# Mutating a nanobody against a Bacillus carrier domain-containing protein

One glutamate stands apart in the binding site of this Bacillus carrier domain-containing protein: it lies in a loop, while the rest of the site is helical. The binder is a nanobody, numbered sequentially along its chain. Every structure and every statement about binding here comes from calculation rather than experiment.

Target: MSTLKTVKENLIQSVIASVLAVISEKGLKPVEELKIDGSPVEYAGDVGMFISALIELHDIFELNFEIDLNEVGTKFLTIESLVEYFMIRIVDEKI

Starting nanobody: DVQLVESGGGLVQPGGSLRLSCAASESLSSIKLMAWYRQGPGEQRELVAVITRSGITFYADSVKGRFTISRDNAKNMVYLLMSNLRPEDTAVYYCNRNVLAPWGQGTQVTVSS

Folding the sequences together gives this model.
């Protein structure tokens, strides 16, 4: 297994955990109730709380916030899509 | 950036307990997320637990129910209470605020019969 593949595997675990923990915190919903195919906007409670979660996650991963706020409510239909977004951003910009 | 120092590791029998400590060089109240990771012999580093500033926690399936992450913002400390330890928990344990920040030296935990 290549060193790059190993780094990506460790990274995805961290990204998943961070996303779930922050969304859980904003929506006041136990982490155990969050499903990978569920809506992060619904889990966060509303679009405003979800934007707050997005800003916080970008800060956690040291990324500039560049998402069009007019698209936020429809850009991430699932927790999985949110995780994939951060994985791509981190790999492209930090690794 | 924030410096983090792990301590509390040691040699313990299976079924035993240990509490790991992570001392932060800066106020934890400004750090939104803290985590514990571990790396076993010949293995890749893996996430163990996460705790948010407000105390929301997440655990890897392999440690859920046996480990407890906590933070004391007044003391700038993060802890990992490990119970019912197994040989497969043998690893160097690291705390970090995210996977991208520099890693400390870690603290060795050895579970041996």
């Amino acid at each position: 297994m290549s060193t790059l593949k190993t780094v990506k595997e460790n990274l995805i675990q961290s990204v998943i955990a961070s996303v779930l923990a922050v969304i859980s915190e904003k929506g006041l919903k136990p982490v155990e109730e969050l499903k990978i195919d569920g809506s992060p906007v619904e889990y966060a409670g509303d679009v405003g709380m979800f934007i707050s979660a997005l800003i916080e996650l970008h800060d956690i991963f040291e990324l500039n916030f560049e998402i069009d706020l007019n698209e936020v409510g429809t850009k991430f239909l699932t927790i999985e899509s949110l995780v994939e977004y951060f994985m791509i951003r981190i790999v492209d910009e930090k690794i | 950036d924030v410096q983090l120092v792990e301590s509390g590791g040691g040699l313990v029998q299976p079924g035993g307990s240990l509490r790991l400590s992570c001392a932060a060089s800066e106020s934890l109240s400004s750090i939104k997320l803290m985590a514990w990771y571990r790396q076993g012999p010949g293995e890749q580093r893996e996430l163990v637990a996460v705790i948010t500033r407000s105390g929301i926690t997440f655990y890897a399936d392999s440690v859920k129910g046996r480990f407890t992450i906590s933070r004391d913002n007044a003391k700038n400390m993060v802890y990992l209470l490990m119970s019912n330890l197994r040989p497969e928990d043998t690893a160097v344990y690291y705390c970090n605020r995210n996977v991208l920040a520099p890693w400390g030296q870690g603290t060795q935990v050895t579970v041996s019969s």

Each round mutates the baseline, the best design so far, and is compared with it.

## 1. I56M

I56M, in CDR2, is predicted to be strongly deleterious. The isoleucine packs against target E25, whereas the methionine variant has no reliable pose. A longer, more flexible side chain may fit this helix surface less well. The baseline stands.

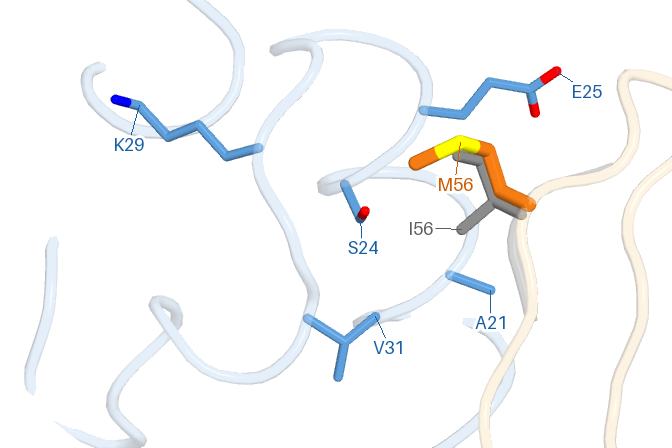
I56M near target A21, S24, E25 and V31, with the old side chain gray, the new one orange and target residues blue. Here and below, any dashes link polar atoms that lie close in one sampled model; the description keeps to bonds found in a majority of the models.

## 2. K32V and S54Y

K32V in CDR1 and S54Y in CDR2 are together expected to hurt, and are dropped. K32 forms a salt bridge with target D59, and S54 hydrogen-bonds to target E25. Valine removes the charge and tyrosine adds bulk, but either could explain why the variant cannot be placed confidently.

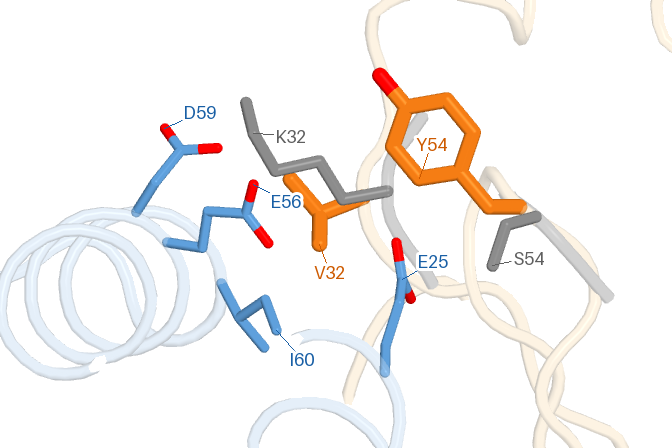
K32V and S54Y with target E25, E56, D59 and I60.

## 3. F58H and N98Y

The pair F58H (CDR2) and N98Y (CDR3) is disfavored by the calculation. F58 covers hydrophobic target residues A17, L20 and V31, while N98 hydrogen-bonds to the backbone of target I60. A more polar ring at 58 or a bulky one at 98 could account for the uncertain pose. Neither is kept.

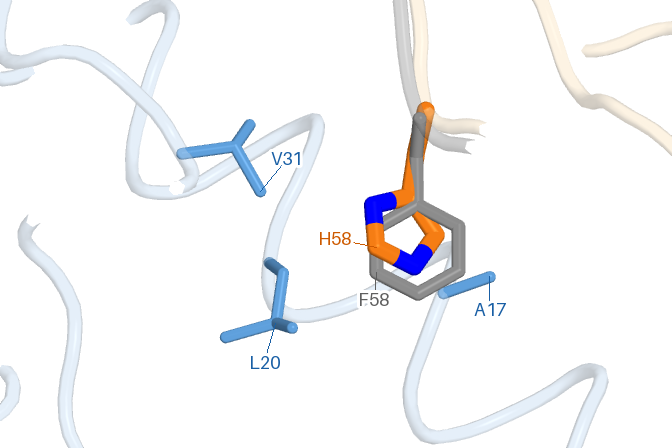
F58H with target A17, L20 and V31.

## 4. T52G and V99N

T52G in CDR2 with V99N in CDR3 is computed to be highly unfavorable. In the baseline, which stays, T52 packs on target A21 and E25 and hydrogen-bonds to the latter, and V99 meets target L11 and S14. No dependable pose emerges, and the two effects cannot be separated.

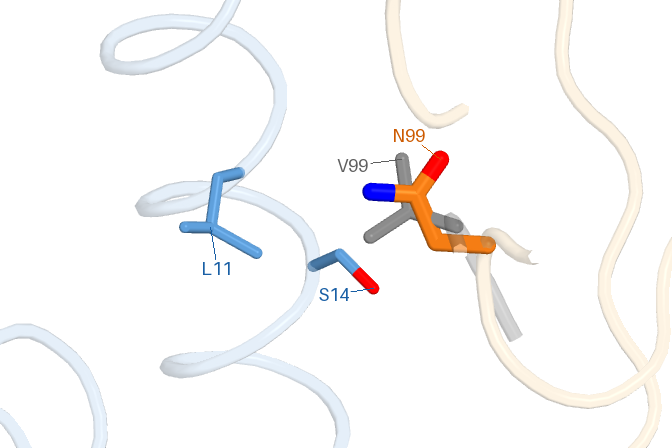
V99N, laid onto the earlier design's pose, with target L11 and S14.

## 5. N98D

N98D is expected to hurt badly and is discarded. The binding mode becomes uncertain, but chemistry suggests a cause. Aspartate cannot donate a hydrogen bond to the backbone of target I60 as asparagine can, and it brings negative charge near target E62, the loop glutamate.

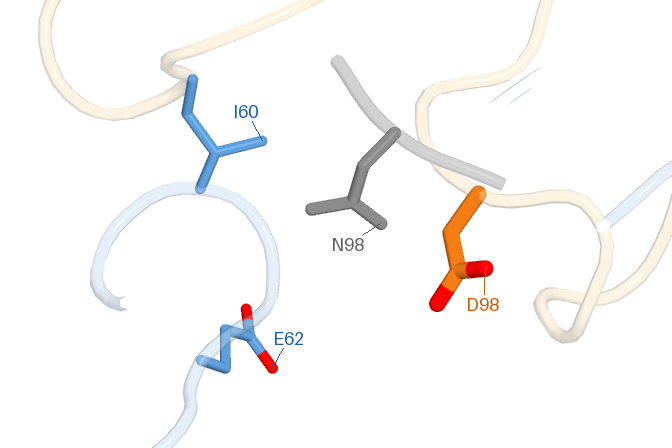
N98D with target I60 and E62.

## 6. R53N

R53N, in CDR2, is predicted to be deleterious, so arginine stays. R53 only grazes target E25 and E56, so direct contacts do not explain the lack of a trustworthy pose. Its positive charge may complement this acidic surface from a distance.

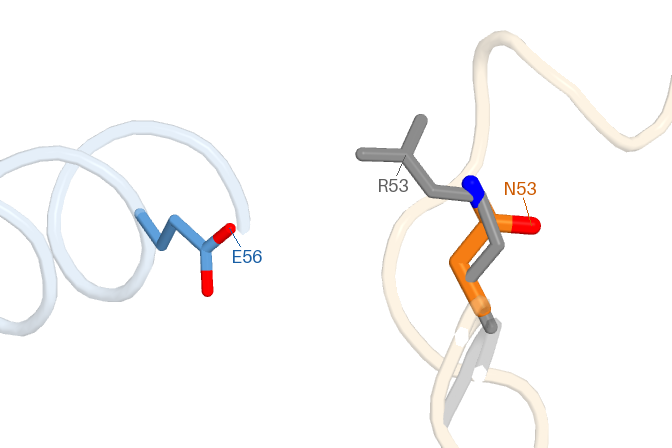
R53N with target E56.

## 7. L33F and L100V

Combining L33F in CDR1 with L100V in CDR3 is strongly disfavored by the calculation. L33 rests against target S18 and I60, and L100 against target I90 and K94. The ring may crowd the first patch, or valine may fall short of the second. The pose is unresolved, and both leucines remain.

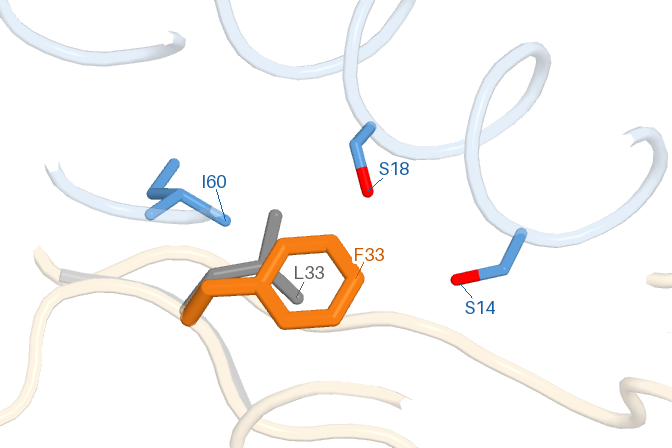
L33F, laid onto the earlier design's pose, with target S14, S18 and I60.

## 8. K32W

K32W is computed to be unfavorable and is set aside. The lysine lies along target E56 and I60 while pairing with D59. A bulky, neutral indole probably suits this acidic edge less well, and the variant has no convincing placement.

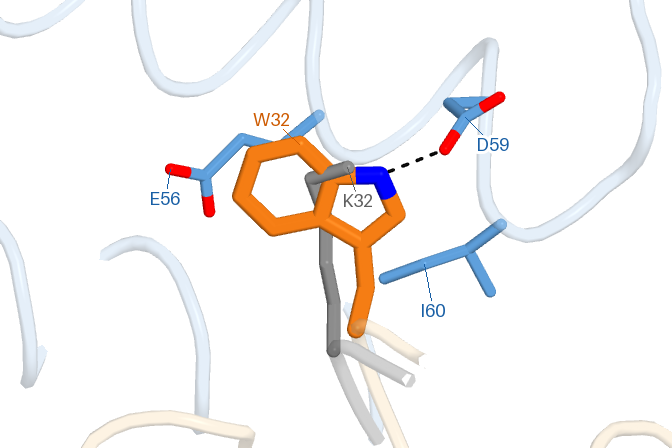
K32W with target E56, D59 and I60.

## 9. L100F

L100F is predicted to be beneficial and enters the baseline. Phenylalanine keeps the contacts with target I90 and K94 and also reaches L11 and F61, apparently filling this hydrophobic patch more completely. Binder N98 gains a hydrogen bond to target E62. The improvement comes although framework Q44 loses its hydrogen bond to target E9 and framework L47 leaves target Q13.

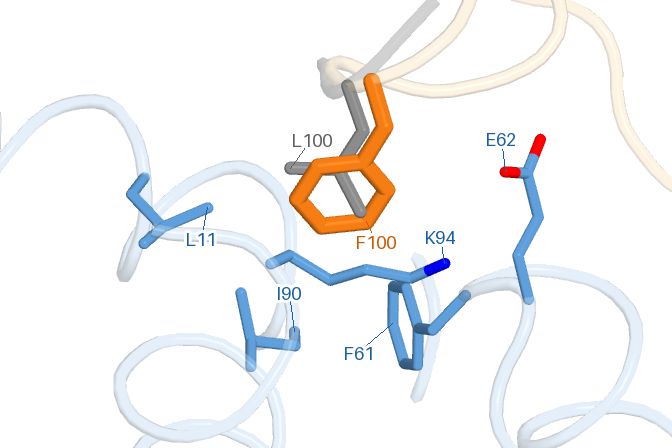
L100F with target L11, F61, E62, I90 and K94.

## 10. R97Q and F100L

R97Q and F100L, both in CDR3, are together expected to hurt severely, and the baseline holds. They remove the charge that pairs with target E62 and the ring just gained, leaving no reliable pose. This variant differs from the starting design only by R97Q, which suggests that the salt bridge helps position the binder.

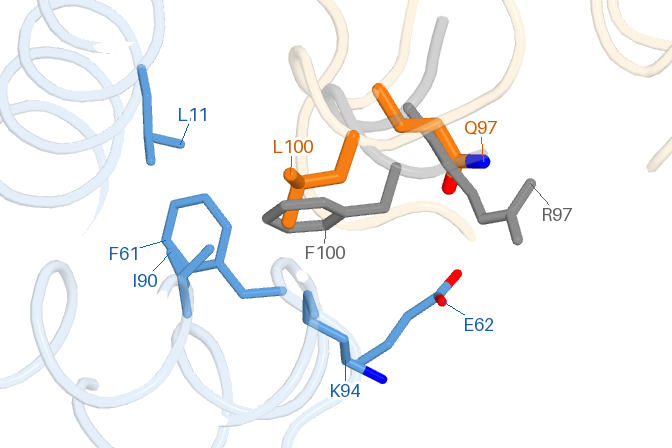
F100L and R97Q with target L11, F61, E62, I90 and K94.

## 11. F58L

The calculation disfavors F58L, so it is not retained. Leucine packs on target A17 and L20, as the baseline phenylalanine does, and also reaches V31, while binder T52 stops packing on target E25. The contacts explain little, though a flat ring may cover this surface better.

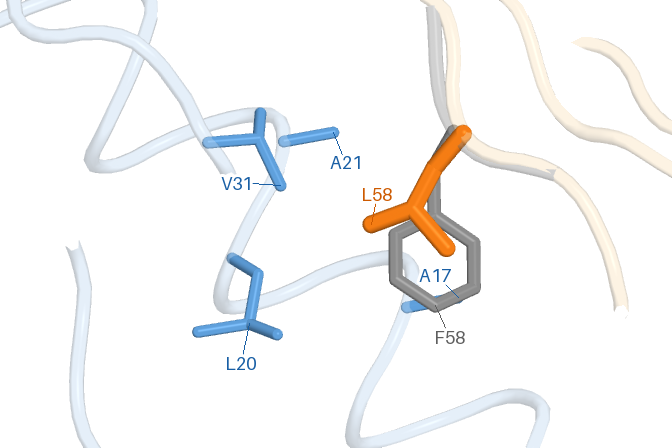
F58L with target A17, L20, A21 and V31.

## 12. F58Y

F58Y is computed to be favorable and is carried forward. Tyrosine keeps the ring against target A17 and L20 and touches V31, with no new hydrogen bond evident. Leucine also reaches V31, so that contact alone cannot explain the gain. The combination of a ring and longer reach may matter.

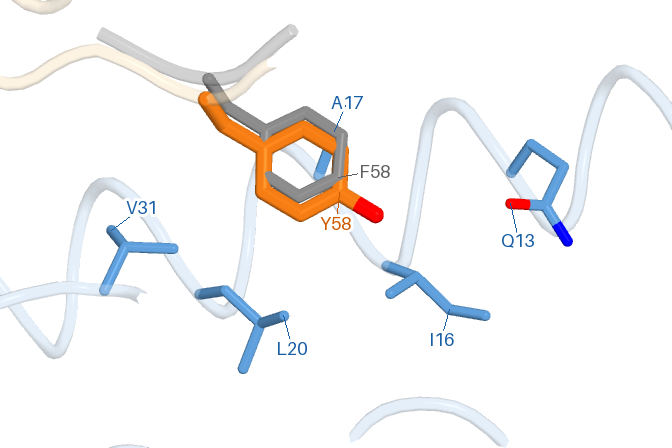
F58Y with target Q13, I16, A17, L20 and V31.

## 13. K32N and I56H

K32N with I56H is predicted to be strongly deleterious, and neither is adopted. Asparagine cannot form the salt bridge to target D59, and histidine replaces a branched side chain lying on target A21 and E25. Either may be why the model finds no secure pose.

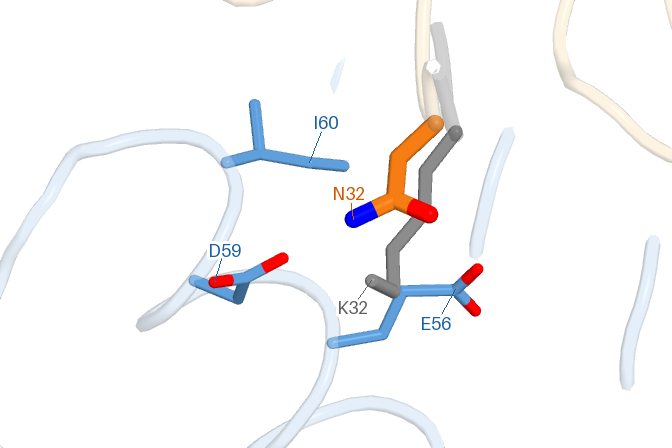
K32N, laid onto the earlier design's pose, with target E56, D59 and I60.

## 14. V99E

V99E is expected to help and joins the baseline. By now the valine makes only marginal contact with target L11 and S14. Glutamate packs on both and hydrogen-bonds to S14, so its length and polar tip plausibly explain the gain.

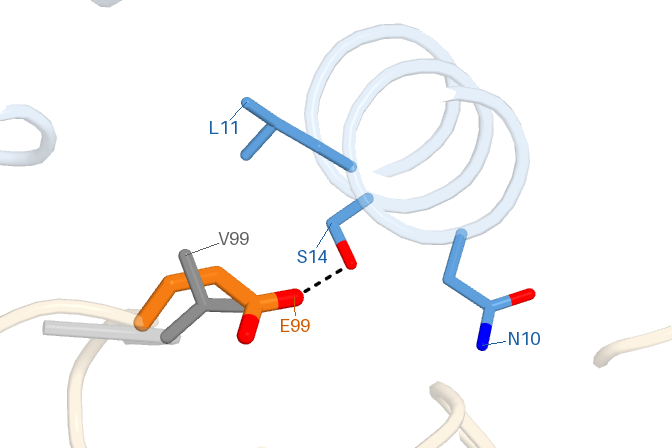
V99E with target N10, L11 and S14.

## 15. S54G and I56V

S54G and I56V are jointly favored by the calculation, and both are kept. Glycine gives up the serine's packing and side-chain hydrogen bond to target E25 but retains the backbone bond. Valine still packs on target A21 and E25. Smaller residues may let CDR2 settle more easily, though neither mutation can be credited alone.

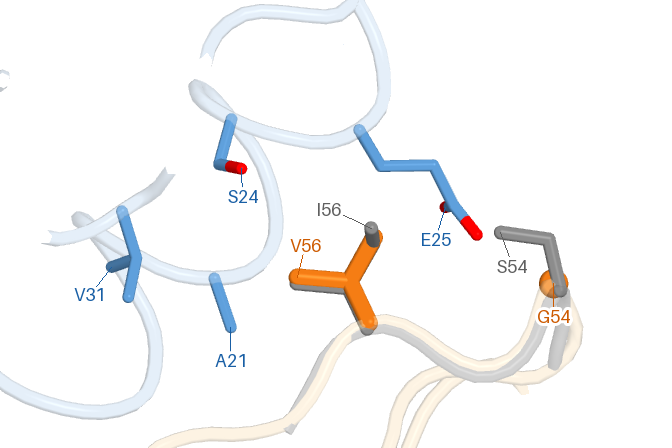
I56V and S54G with target A21, S24, E25 and V31.

## 16. N98K

N98K is computed to be highly unfavorable, so asparagine stays. Lysine forms a salt bridge with target E62, but the hydrogen bond to the I60 backbone disappears, as does binder R97's own bridge to E62. Binder E99 and F100 lose packing on target S14 and F61, respectively, although framework Y37 gains a hydrogen bond to S14. The lysine appears to compete with R97 and unsettle CDR3.

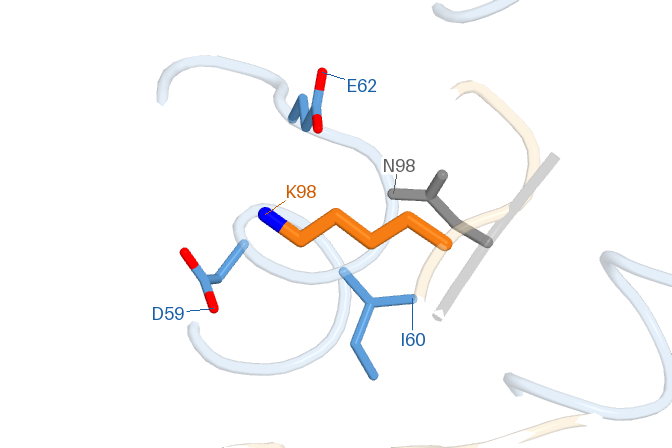
N98K with target D59, I60 and E62.

## 17. V56P

V56P is expected to hurt, and valine is retained. Proline keeps contact with target E25 but shifts from A21 to S24. Binder T52 loses its hydrogen bond to E25, while binder V50 and Q44 stop packing on target A17 and T3, respectively. The rigid backbone may distort CDR2.

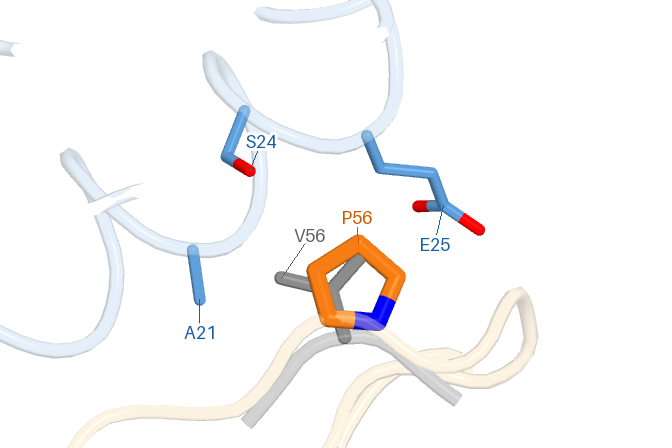
V56P with target A21, S24 and E25.

## What the target wants from a binder

The best design comes from round 15 and carries S54G, I56V, F58Y, V99E and L100F. Its interface is modelled with confidence, and it is predicted to bind far better than the start.

Final nanobody: DVQLVESGGGLVQPGGSLRLSCAASESLSSIKLMAWYRQGPGEQRELVAVITRGGVTYYADSVKGRFTISRDNAKNMVYLLMSNLRPEDTAVYYCNRNEFAPWGQGTQVTVSS

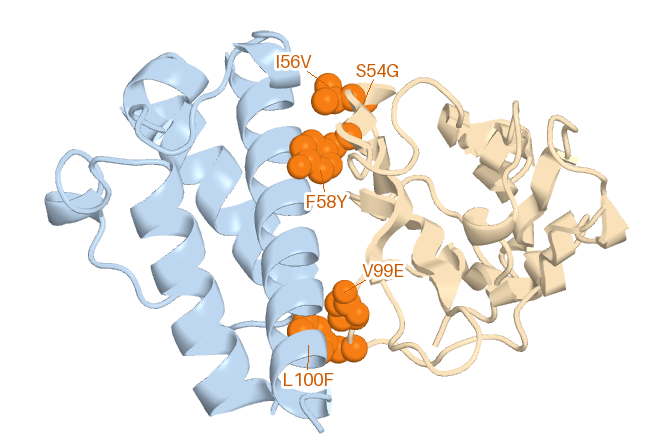
The final complex, with the target pale blue, the binder pale orange and side chains that differ from the start as orange spheres.

In CDR3, the predictions favor arginine at 97 to pair with target E62, and a neutral amide at 98 to hydrogen-bond with E62 and the I60 backbone. They favor glutamate at 99 reaching target S14, and phenylalanine at 100 against target F61, I90 and K94.

In CDR2, they favor an aromatic ring at 58, preferably tyrosine, over target A17 and L20. Around target A21 and E25, the preferred set is compact: threonine at 52, glycine at 54 and a β-branched residue at 56. Near the acidic surface around target E56, binder K32 and R53 are best left basic, although the final model lacks the K32 salt bridge. Binder L33 adds packing on target S18 and I60.

The calculations argue against either charge at 98, glutamine at 97, methionine or proline at 56, leucine at 58, tryptophan at 32 and asparagine at 53. They also caution against adding a salt bridge that displaces an existing network.